The binder covers a mostly helical surface of a DUF493 domain-containing protein from Bradymonadales, where a nonpolar patch of valine, isoleucine and leucine adjoins a cluster of acidic side chains. The binder is a 125-residue nanobody that reaches this surface with its loops CDR1, CDR2 and CDR3. All structures and binding effects here come from computation, with none measured.

Target sequence: MTERSSLLDKLKAVHEFPGSYVFKVIGTNSPEFISRVVQAAVIVLGEPSEISISTRESSGGKHLSVTLTVEVHEAEAVLDIYELLRVVEGVRFLL

Starting binder sequence: QVQLQESGGGTVQPGGSLKLSCSAAPEIASRIRAMGWFRQAPGQEREFVAGIYLRSGYTYYADSVKGRFTISRDNAMNAVYLQMNSVKAEDTAVYYCAARDVLTTDFSPDEYDYWGQGTQVTVSS

A model of the two together, with the target as the first chain:
């Protein structure tokens, strides 16, 4: 049993697919950071994709909290998006 | 052992077109998540040209080739293609196919796990 396979089972137990999934990412307060976060989701989901984004400043404006709400059709896509978000330049915390 | 095989290189006139192909060996085809093309002119470092994420089909291009080159895939054939249109003298280089097992937004050569042997493209009058 692989670690990825175990994570997929846990995701399917708690979330419906297809369904809405929320990613929260904290990082550099810049428009380029927002673009990189969105790109990570688009890379996995392809186009067209339903992506809703909201942002708020954190740490007194030093950082940006990006909330990414996406329509996801399979649990594997959630793990792939996390994989990409982990390596996005400027990411500080990934929830 | 050859894990990526390029073909289609040759000589082309400025403004002309050329199509490159790259096939992935069965041994790596099930593992790879992305493929792309790099190029290297004499005395220069390899530079990224174009890439594609194999599951989604999402494509990405270096600024120098946007609007002129198109990368595409054929997942049944484990292949990717680079359609080169409106070629310029500056496009003369050895073109390398590359692939990787992990997803990343970093397109440096160090992030690629597998490389072809290269195919020469020469743009001359």
């Amino acid at each position: 049993m692989t670690e990825r396979s175990s994570l997929l089972d846990k995701l399917k137990a708690v979330h419906e697919f297809p369904g809405s999934y929320v990613f929260k990412v904290i990082g550099t307060n810049s428009p380029e950071f927002i673009s990189r976060v969105v790109q990570a989701a688009v890379i996995v989901l392809g186009e067209p994709s339903e992506i809703s984004i909201s942002t708020r400043e954190s740490s007194g404006g030093k950082h940006l909290s990006v909330t990414l709400t996406v329509e996801v059709h399979e649990a594997e896509a959630v793990l792939d998006i996390y994989e990409l978000l982990r390596v996005v330049e400027g990411v500080r915390f990934l929830l | 052992q050859v894990q990526l095989q390029e073909s289609g290189g040759g000589t082309v006139q400025p403004g002309g077109s050329l199509k490159l192909s790259c096939s992935a060996a069965p041994e790596i085809a099930s593992r790879i998540r992305a493929m792309g093309w790099f190029r290297q002119a004499p005395g220069q470092e390899r530079e990224f040209v174009a890439g594609i994420y194999l599951r989604s089909g999402y494509t990405y291009y270096a600024d120098s080739v946007k609007g002129r080159f198109t990368i595409s895939r054929d997942n049944a054939m484990n292949a990717v293609y680079l359609q080169m249109n409106s070629v310029k003298a500056e496009d003369t280089a050895v073109y390398y196919c590359a692939a990787r097992d992990v997803l990343t937004t970093d397109f440096s050569p160090d992030e690629y796990d597998y490389w072809g042997q290269g195919t020469q493209v020469t743009v001359s009058s």

Numbering is sequential along each chain and follows no antibody scheme. Every swap is in the binder, and each mutant is built on and compared with the best design so far, initially the starting binder.

## Mutant 1: positions 33 and 55

The variant with histidine in place of both Arg33 and Arg55 shows greatly reduced predicted binding. Arg33 in CDR1 forms salt bridges with target Asp80 and Glu83, and Arg55 in CDR2 with target Glu74 and Asp80. Histidine is shorter and mostly uncharged, so it probably cannot sustain these pairings. The mutant has no reliably modelled pose, leaving its contacts unknown, and is dropped.

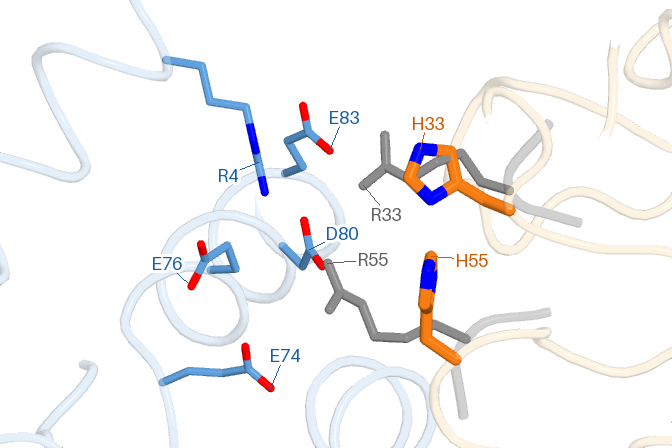
Histidine (orange) in place of binder Arg33 and Arg55 (gray), with target Arg4, Glu74, Glu76, Asp80 and Glu83 (blue). The close-ups each come from a single predicted structure, whose polar contacts are dashed; the description keeps to bonds found in a majority of the models.

## Mutant 2: position 33

The binder carrying lysine in place of Arg33 is predicted to underperform the best design so far and is not kept. Its placement is uncertain, but positive charge alone appears insufficient. Arginine's broad guanidinium group may span target Asp80 and Glu83 better than lysine's compact amine.

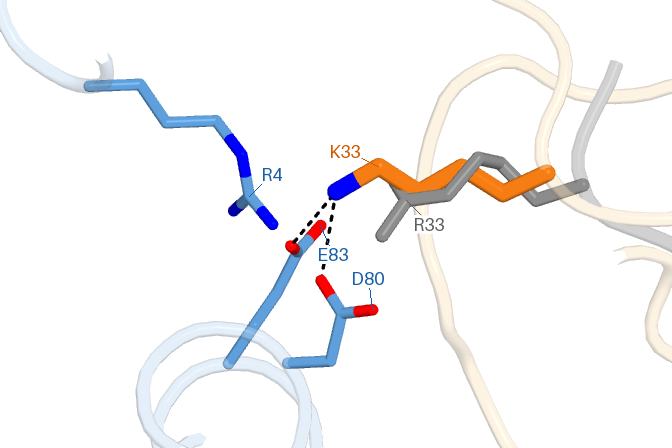
Lysine in place of binder Arg33, with target Arg4, Asp80 and Glu83.

## Mutant 3: positions 33 and 53

Alanine in place of Arg33 and asparagine in place of Tyr53 are expected to render the binder less potent. Alanine cannot form salt bridges, and asparagine lacks the ring that Tyr53 rests against target Ile43. Either loss could matter; no dependable pose emerges, and neither swap is retained.

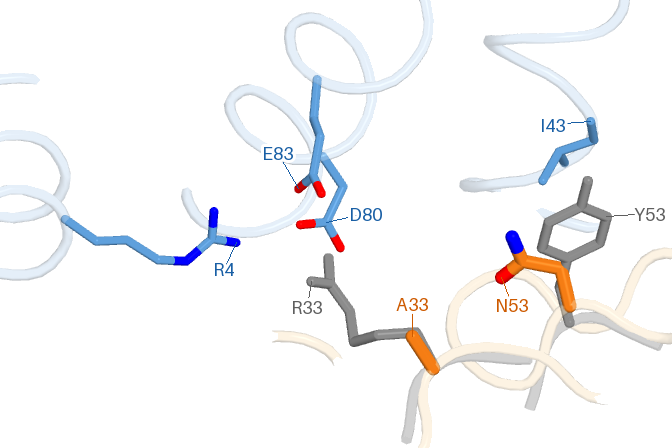
Alanine in place of binder Arg33 and asparagine in place of Tyr53, overlaid on the earlier pose with target Arg4, Ile43, Asp80 and Glu83.

## Mutant 4: positions 55, 56 and 103

With tryptophan in place of Arg55, phenylalanine in place of Ser56 and arginine in place of Leu103, predicted association is disfavored. Originally, Ser56 hydrogen-bonds to the backbone of target Ile43, and Leu103 in CDR3 lies against target Asp80, Glu83 and Leu84. Disturbing these contacts or the Arg55 salt bridges could be responsible, although the new arrangement is unresolved. The mutant is set aside.

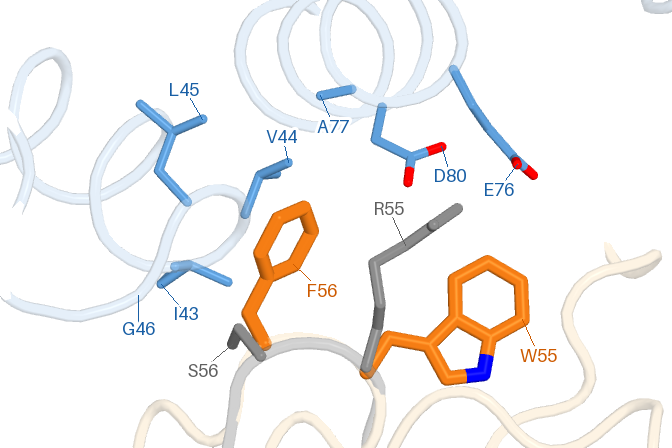
Tryptophan in place of binder Arg55 and phenylalanine in place of Ser56, overlaid on the earlier pose with target Ile43, Val44, Glu76 and Asp80.

## Mutant 5: positions 53, 60 and 103

Lysine in place of Tyr53, isoleucine in place of Tyr60 and phenylalanine in place of Leu103 sharply weaken the modelled interaction and are discarded. Tyr60 has no stable target contact to lose, so the likelier causes are a charge beside target Ile43 or a rigid ring at binder position 103. No trustworthy pose distinguishes these possibilities.

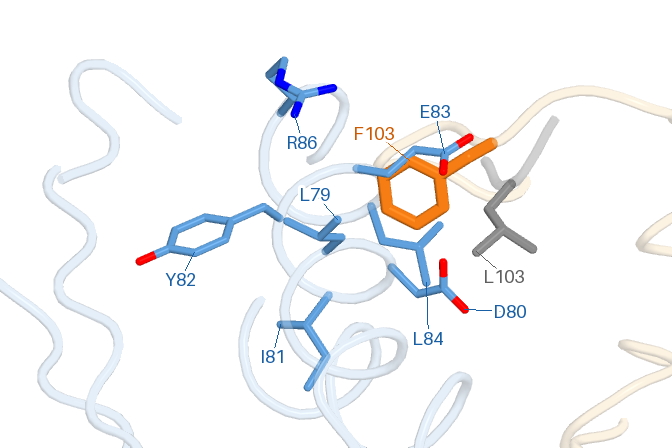
Phenylalanine in place of binder Leu103, overlaid on the earlier pose with target residues including Asp80, Glu83 and Leu84.

## Mutant 6: positions 60 and 103

The variant with arginine in place of Tyr60 and aspartate in place of Leu103 shows much poorer computed binding and is dropped. Its geometry is uncertain, but aspartate would give up leucine's nonpolar contact with target Leu84 and bring negative charge near target Asp80 and Glu83. The swap at position 60 may also contribute.

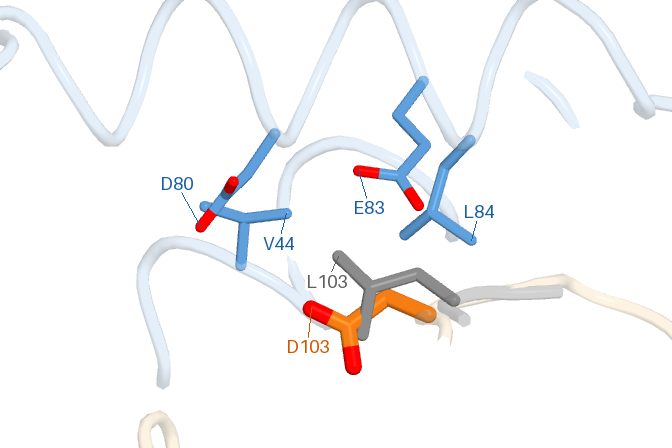
Aspartate in place of binder Leu103, overlaid on the earlier pose with target Val44, Asp80, Glu83 and Leu84.

## Mutant 7: positions 53, 55 and 105

The binder carrying phenylalanine in place of Tyr53, serine in place of Arg55 and lysine in place of Thr105 is predicted to fall far short of the best design so far, which stands. It cannot be placed reliably. Phenylalanine preserves the ring, but serine forfeits salt bridges, and lysine adds charge where Thr105 grazes nonpolar target Ile43, Leu84 and Val87.

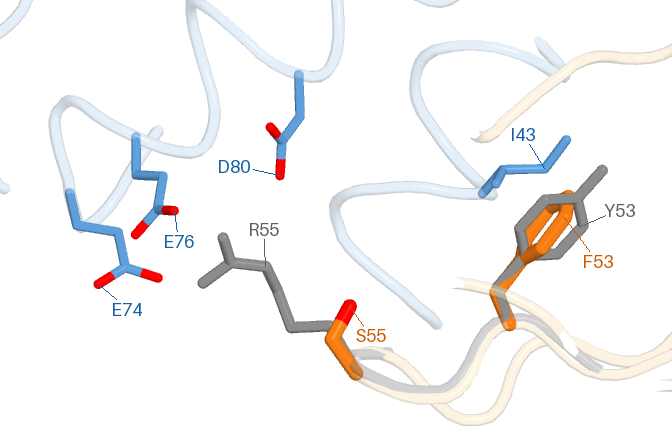
Phenylalanine in place of binder Tyr53 and serine in place of Arg55, overlaid on the earlier pose with target Ile43, Glu74, Glu76 and Asp80.

## Mutant 8: positions 59 and 104

Proline in place of Thr59 and serine in place of Thr104 are expected to make the binder more potent. Position 59 has no persistent target contact before or after, and Ser104 brushes target Leu84 and Val87 as threonine does. The contacts do not explain the gain. Both swaps are carried forward.

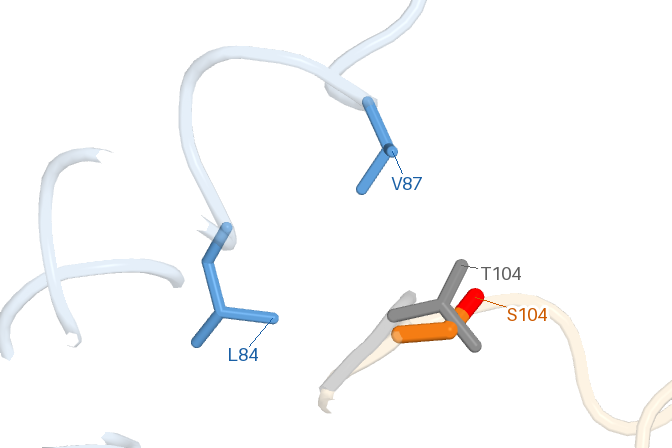
Serine in place of binder Thr104, with target Leu84 and Val87.

## Mutant 9: positions 33, 53 and 104

With glutamine in place of Arg33, threonine in place of Tyr53 and tyrosine in place of Ser104, modelled association is strongly disfavored. The swaps remove the charge facing target Asp80 and Glu83, shrink the side chain against target Ile43 and add bulk near target Leu84. Any could contribute, and the mutant, which lacks a clear pose, is not kept.

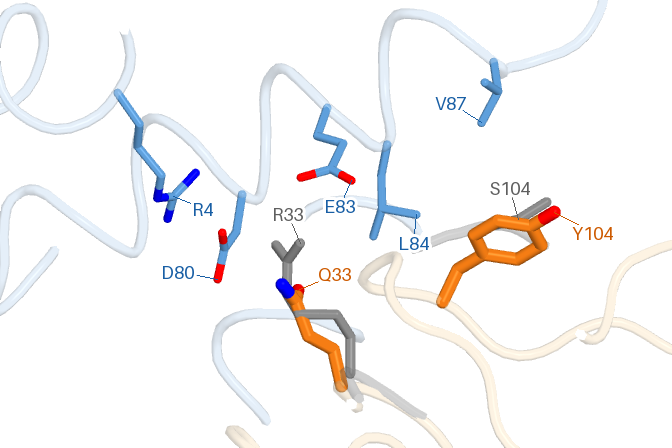
Glutamine in place of binder Arg33 and tyrosine in place of Ser104, overlaid on the earlier pose with target Asp80, Glu83, Leu84 and Val87.

## Mutant 10: positions 33, 102 and 103

Glutamine in place of Arg33, with isoleucine in place of both Val102 and Leu103, greatly weakens the predicted interaction. Val102 only skims target Glu83, so lost Arg33 salt bridges or altered branching at position 103 seem likelier causes. The new contacts are undetermined, and the swaps are dropped.

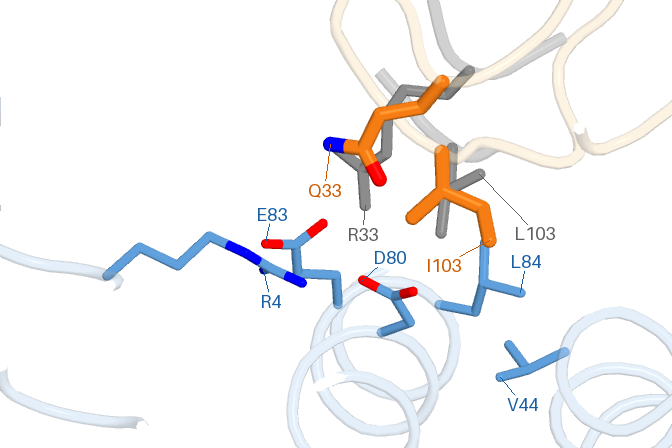
Glutamine in place of binder Arg33 and isoleucine in place of Leu103, with target Val44, Asp80, Glu83 and Leu84.

## Mutant 11: positions 53, 60 and 102

The variant with threonine in place of both Tyr53 and Val102 and arginine in place of Tyr60 shows far lower predicted binding and is discarded. Tyr60 and Val102 make only glancing contact with target Gln39 and Glu83, respectively. Losing the ring against target Ile43 is therefore a plausible cause, though no firm pose confirms it.

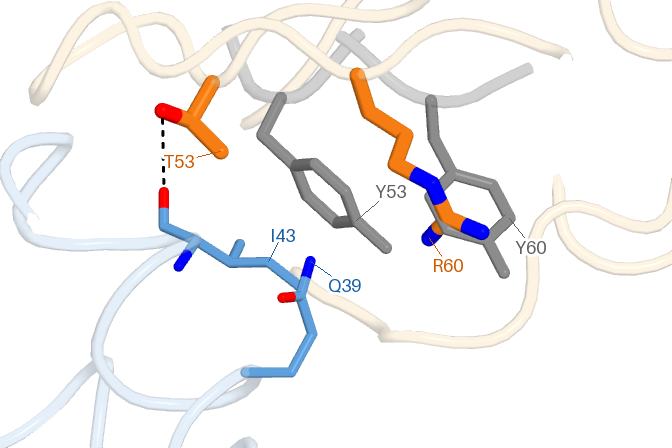
Threonine in place of binder Tyr53 and arginine in place of Tyr60, with target Gln39 and Ile43.

## Mutant 12: position 33

The binder carrying leucine in place of Arg33 is computed to trail the best design so far by a wide margin and is not retained. Leucine, whose placement is unresolved, offers target Asp80 and Glu83 neither charge nor side-chain hydrogen bonds. Those pairings apparently outweigh any repulsion between binder Arg33 and nearby target Arg4.

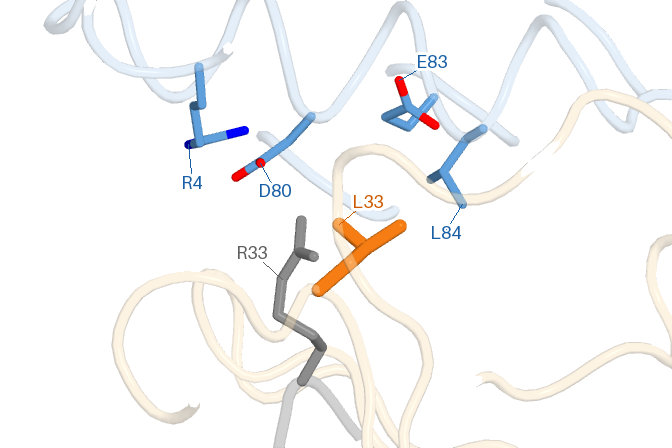
Leucine in place of binder Arg33, with target Arg4, Asp80, Glu83 and Leu84.

## Mutant 13: positions 56 and 58

Threonine in place of Ser56 and phenylalanine in place of Tyr58 are expected to leave the binder far less potent. Threonine's extra methyl might crowd target Ile43 and Val44. Alternatively, Tyr58, which lies against target Val42 and Ile43, may need its hydroxyl. Without a dependable pose the cause stays open, and both swaps are dropped.

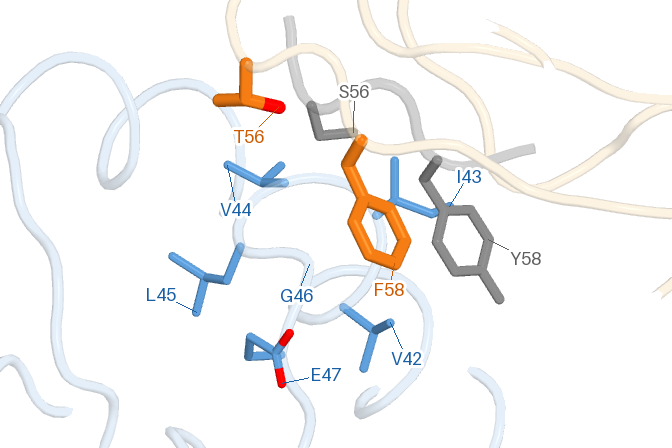
Threonine in place of binder Ser56 and phenylalanine in place of Tyr58, with target Val42 through Glu47.

## Mutant 14: positions 102 and 103

For the binder with tyrosine in place of Val102 and arginine in place of Leu103, predicted association is heavily disfavored. Arginine might seem suited to target Asp80 and Glu83, but leucine's close fit against them and target Leu84 may matter more. Tyrosine's bulk could also interfere. The mutant yields no settled pose and is set aside.

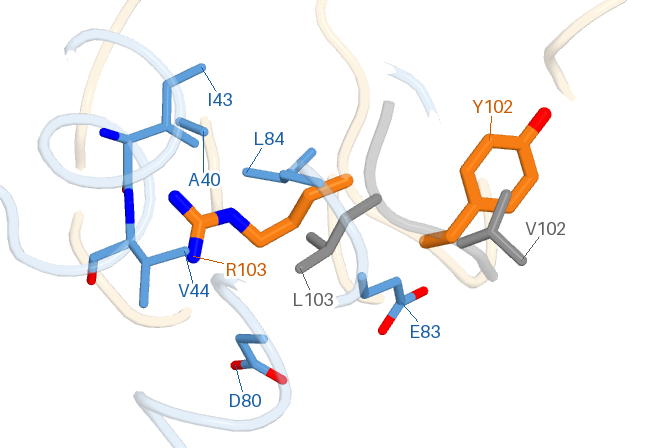
Tyrosine in place of binder Val102 and arginine in place of Leu103, overlaid on the earlier pose with target Ile43, Val44, Asp80, Glu83 and Leu84.

## Mutant 15: positions 55, 58 and 103

Lysine in place of Arg55, methionine in place of Tyr58 and asparagine in place of Leu103 severely weaken the computed interaction and are not kept. Although the new contacts are unknown, lysine shortens the reach toward target Glu74 and Asp80, methionine removes the ring against target Val42 and Ile43, and asparagine puts a polar group near target Leu84.

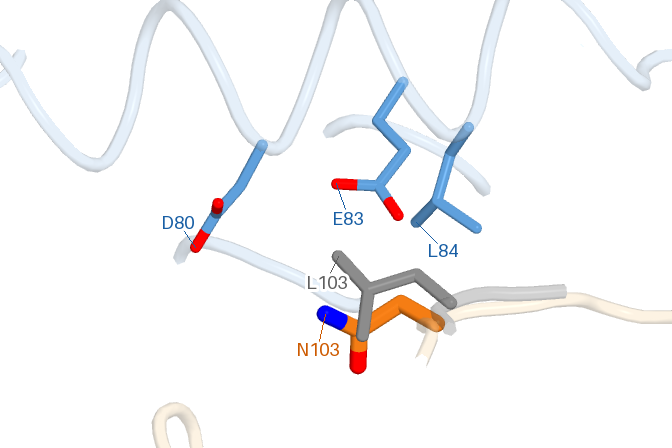
Asparagine in place of binder Leu103, overlaid on the earlier pose with target Asp80, Glu83 and Leu84.

## Mutant 16: position 56

The variant with methionine in place of Ser56 shows improved predicted binding. Serine touches target Val44 and hydrogen-bonds to the backbone of target Ile43, whereas methionine gives up that bond and lies against both residues. The added nonpolar contact appears to more than repay the loss. Met56 is carried forward.

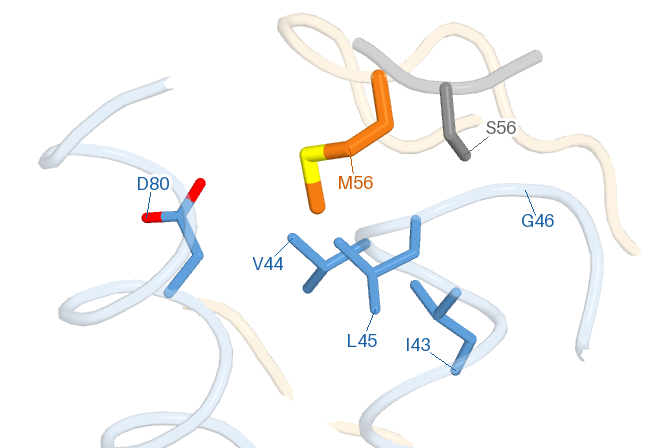
Methionine in place of binder Ser56, with target Ile43, Val44, Leu45, Gly46 and Asp80.

## Mutant 17: positions 31, 56 and 60

The binder carrying serine in place of Arg31, tryptophan in place of Met56 and aspartate in place of Tyr60 is predicted to far outperform the best design so far. Trp56 loses methionine's contact with target Ile43, keeps target Val44 and extends across target Glu74, Glu76, Ala77 and Asp80. It also hydrogen-bonds to that aspartate, while binder Arg55 shifts a salt bridge from target Asp80 to Glu76.

An indole offers both a broad nonpolar face and a hydrogen-bond donor, which plausibly suits this boundary between nonpolar and acidic surface. Positions 31 and 60 make no lasting target contact before or after, but the swaps are not tested separately, so none can be given sole credit. All are retained.

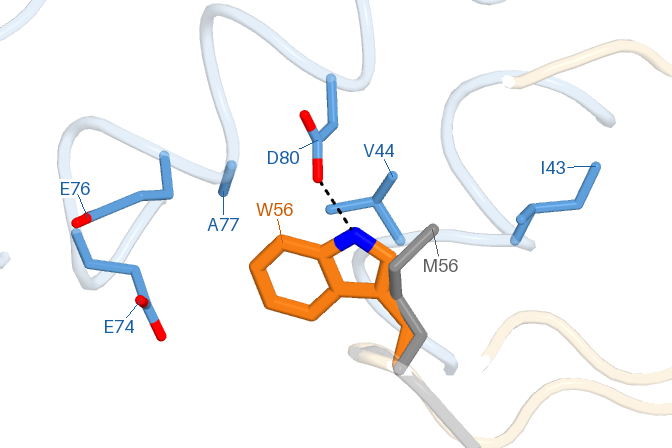
Tryptophan in place of binder Met56, with target Ile43, Val44, Glu74, Glu76, Ala77 and Asp80.

## The resulting design

Mutant 17 is the best design overall, with far better predicted binding than the starting binder, from which it differs by Ser31, Trp56, Pro59, Asp60 and Ser104.

Final binder sequence: QVQLQESGGGTVQPGGSLKLSCSAAPEIASSIRAMGWFRQAPGQEREFVAGIYLRWGYPDYADSVKGRFTISRDNAMNAVYLQMNSVKAEDTAVYYCAARDVLSTDFSPDEYDYWGQGTQVTVSS

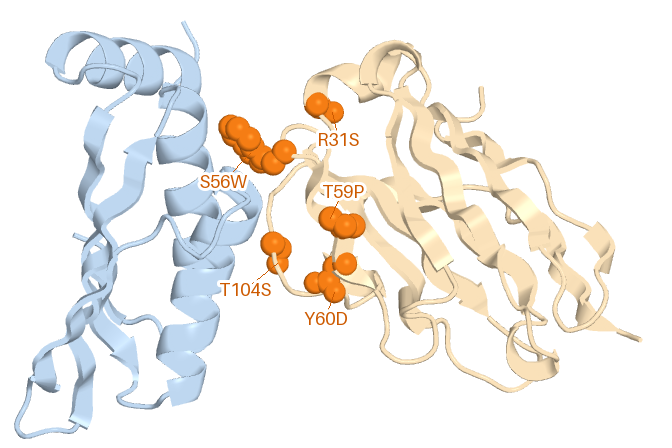
The final complex, with the target pale blue, the binder pale orange and side chains that differ from the start as orange spheres.

Against the acidic surface, the predictions favor arginine at binder position 33, paired with target Asp80 and Glu83; even lysine falls short there. They also favor Arg55, paired with target Glu74 and Glu76. At binder position 56, methionine is preferred to serine, and the best design uses tryptophan to span target Val44 and the acidic cluster.

Against the nonpolar patch, they favor binder Tyr53 on target Ile43 and binder Tyr58 on target Val42 and Ile43, with Tyr58 also hydrogen-bonding to target Gln39 in the final model. Binder Leu103 fits against target Asp80, Glu83 and Leu84 and makes a backbone hydrogen bond to that glutamate. Support for positions 53, 55, 58 and 103 is less direct, since they change only in combined swaps.

The predictions argue against replacing either interface arginine, removing the rings at positions 53 and 58, or placing charged, polar or differently shaped side chains at position 103. Even chemically conservative swaps at this interface can carry a large predicted cost.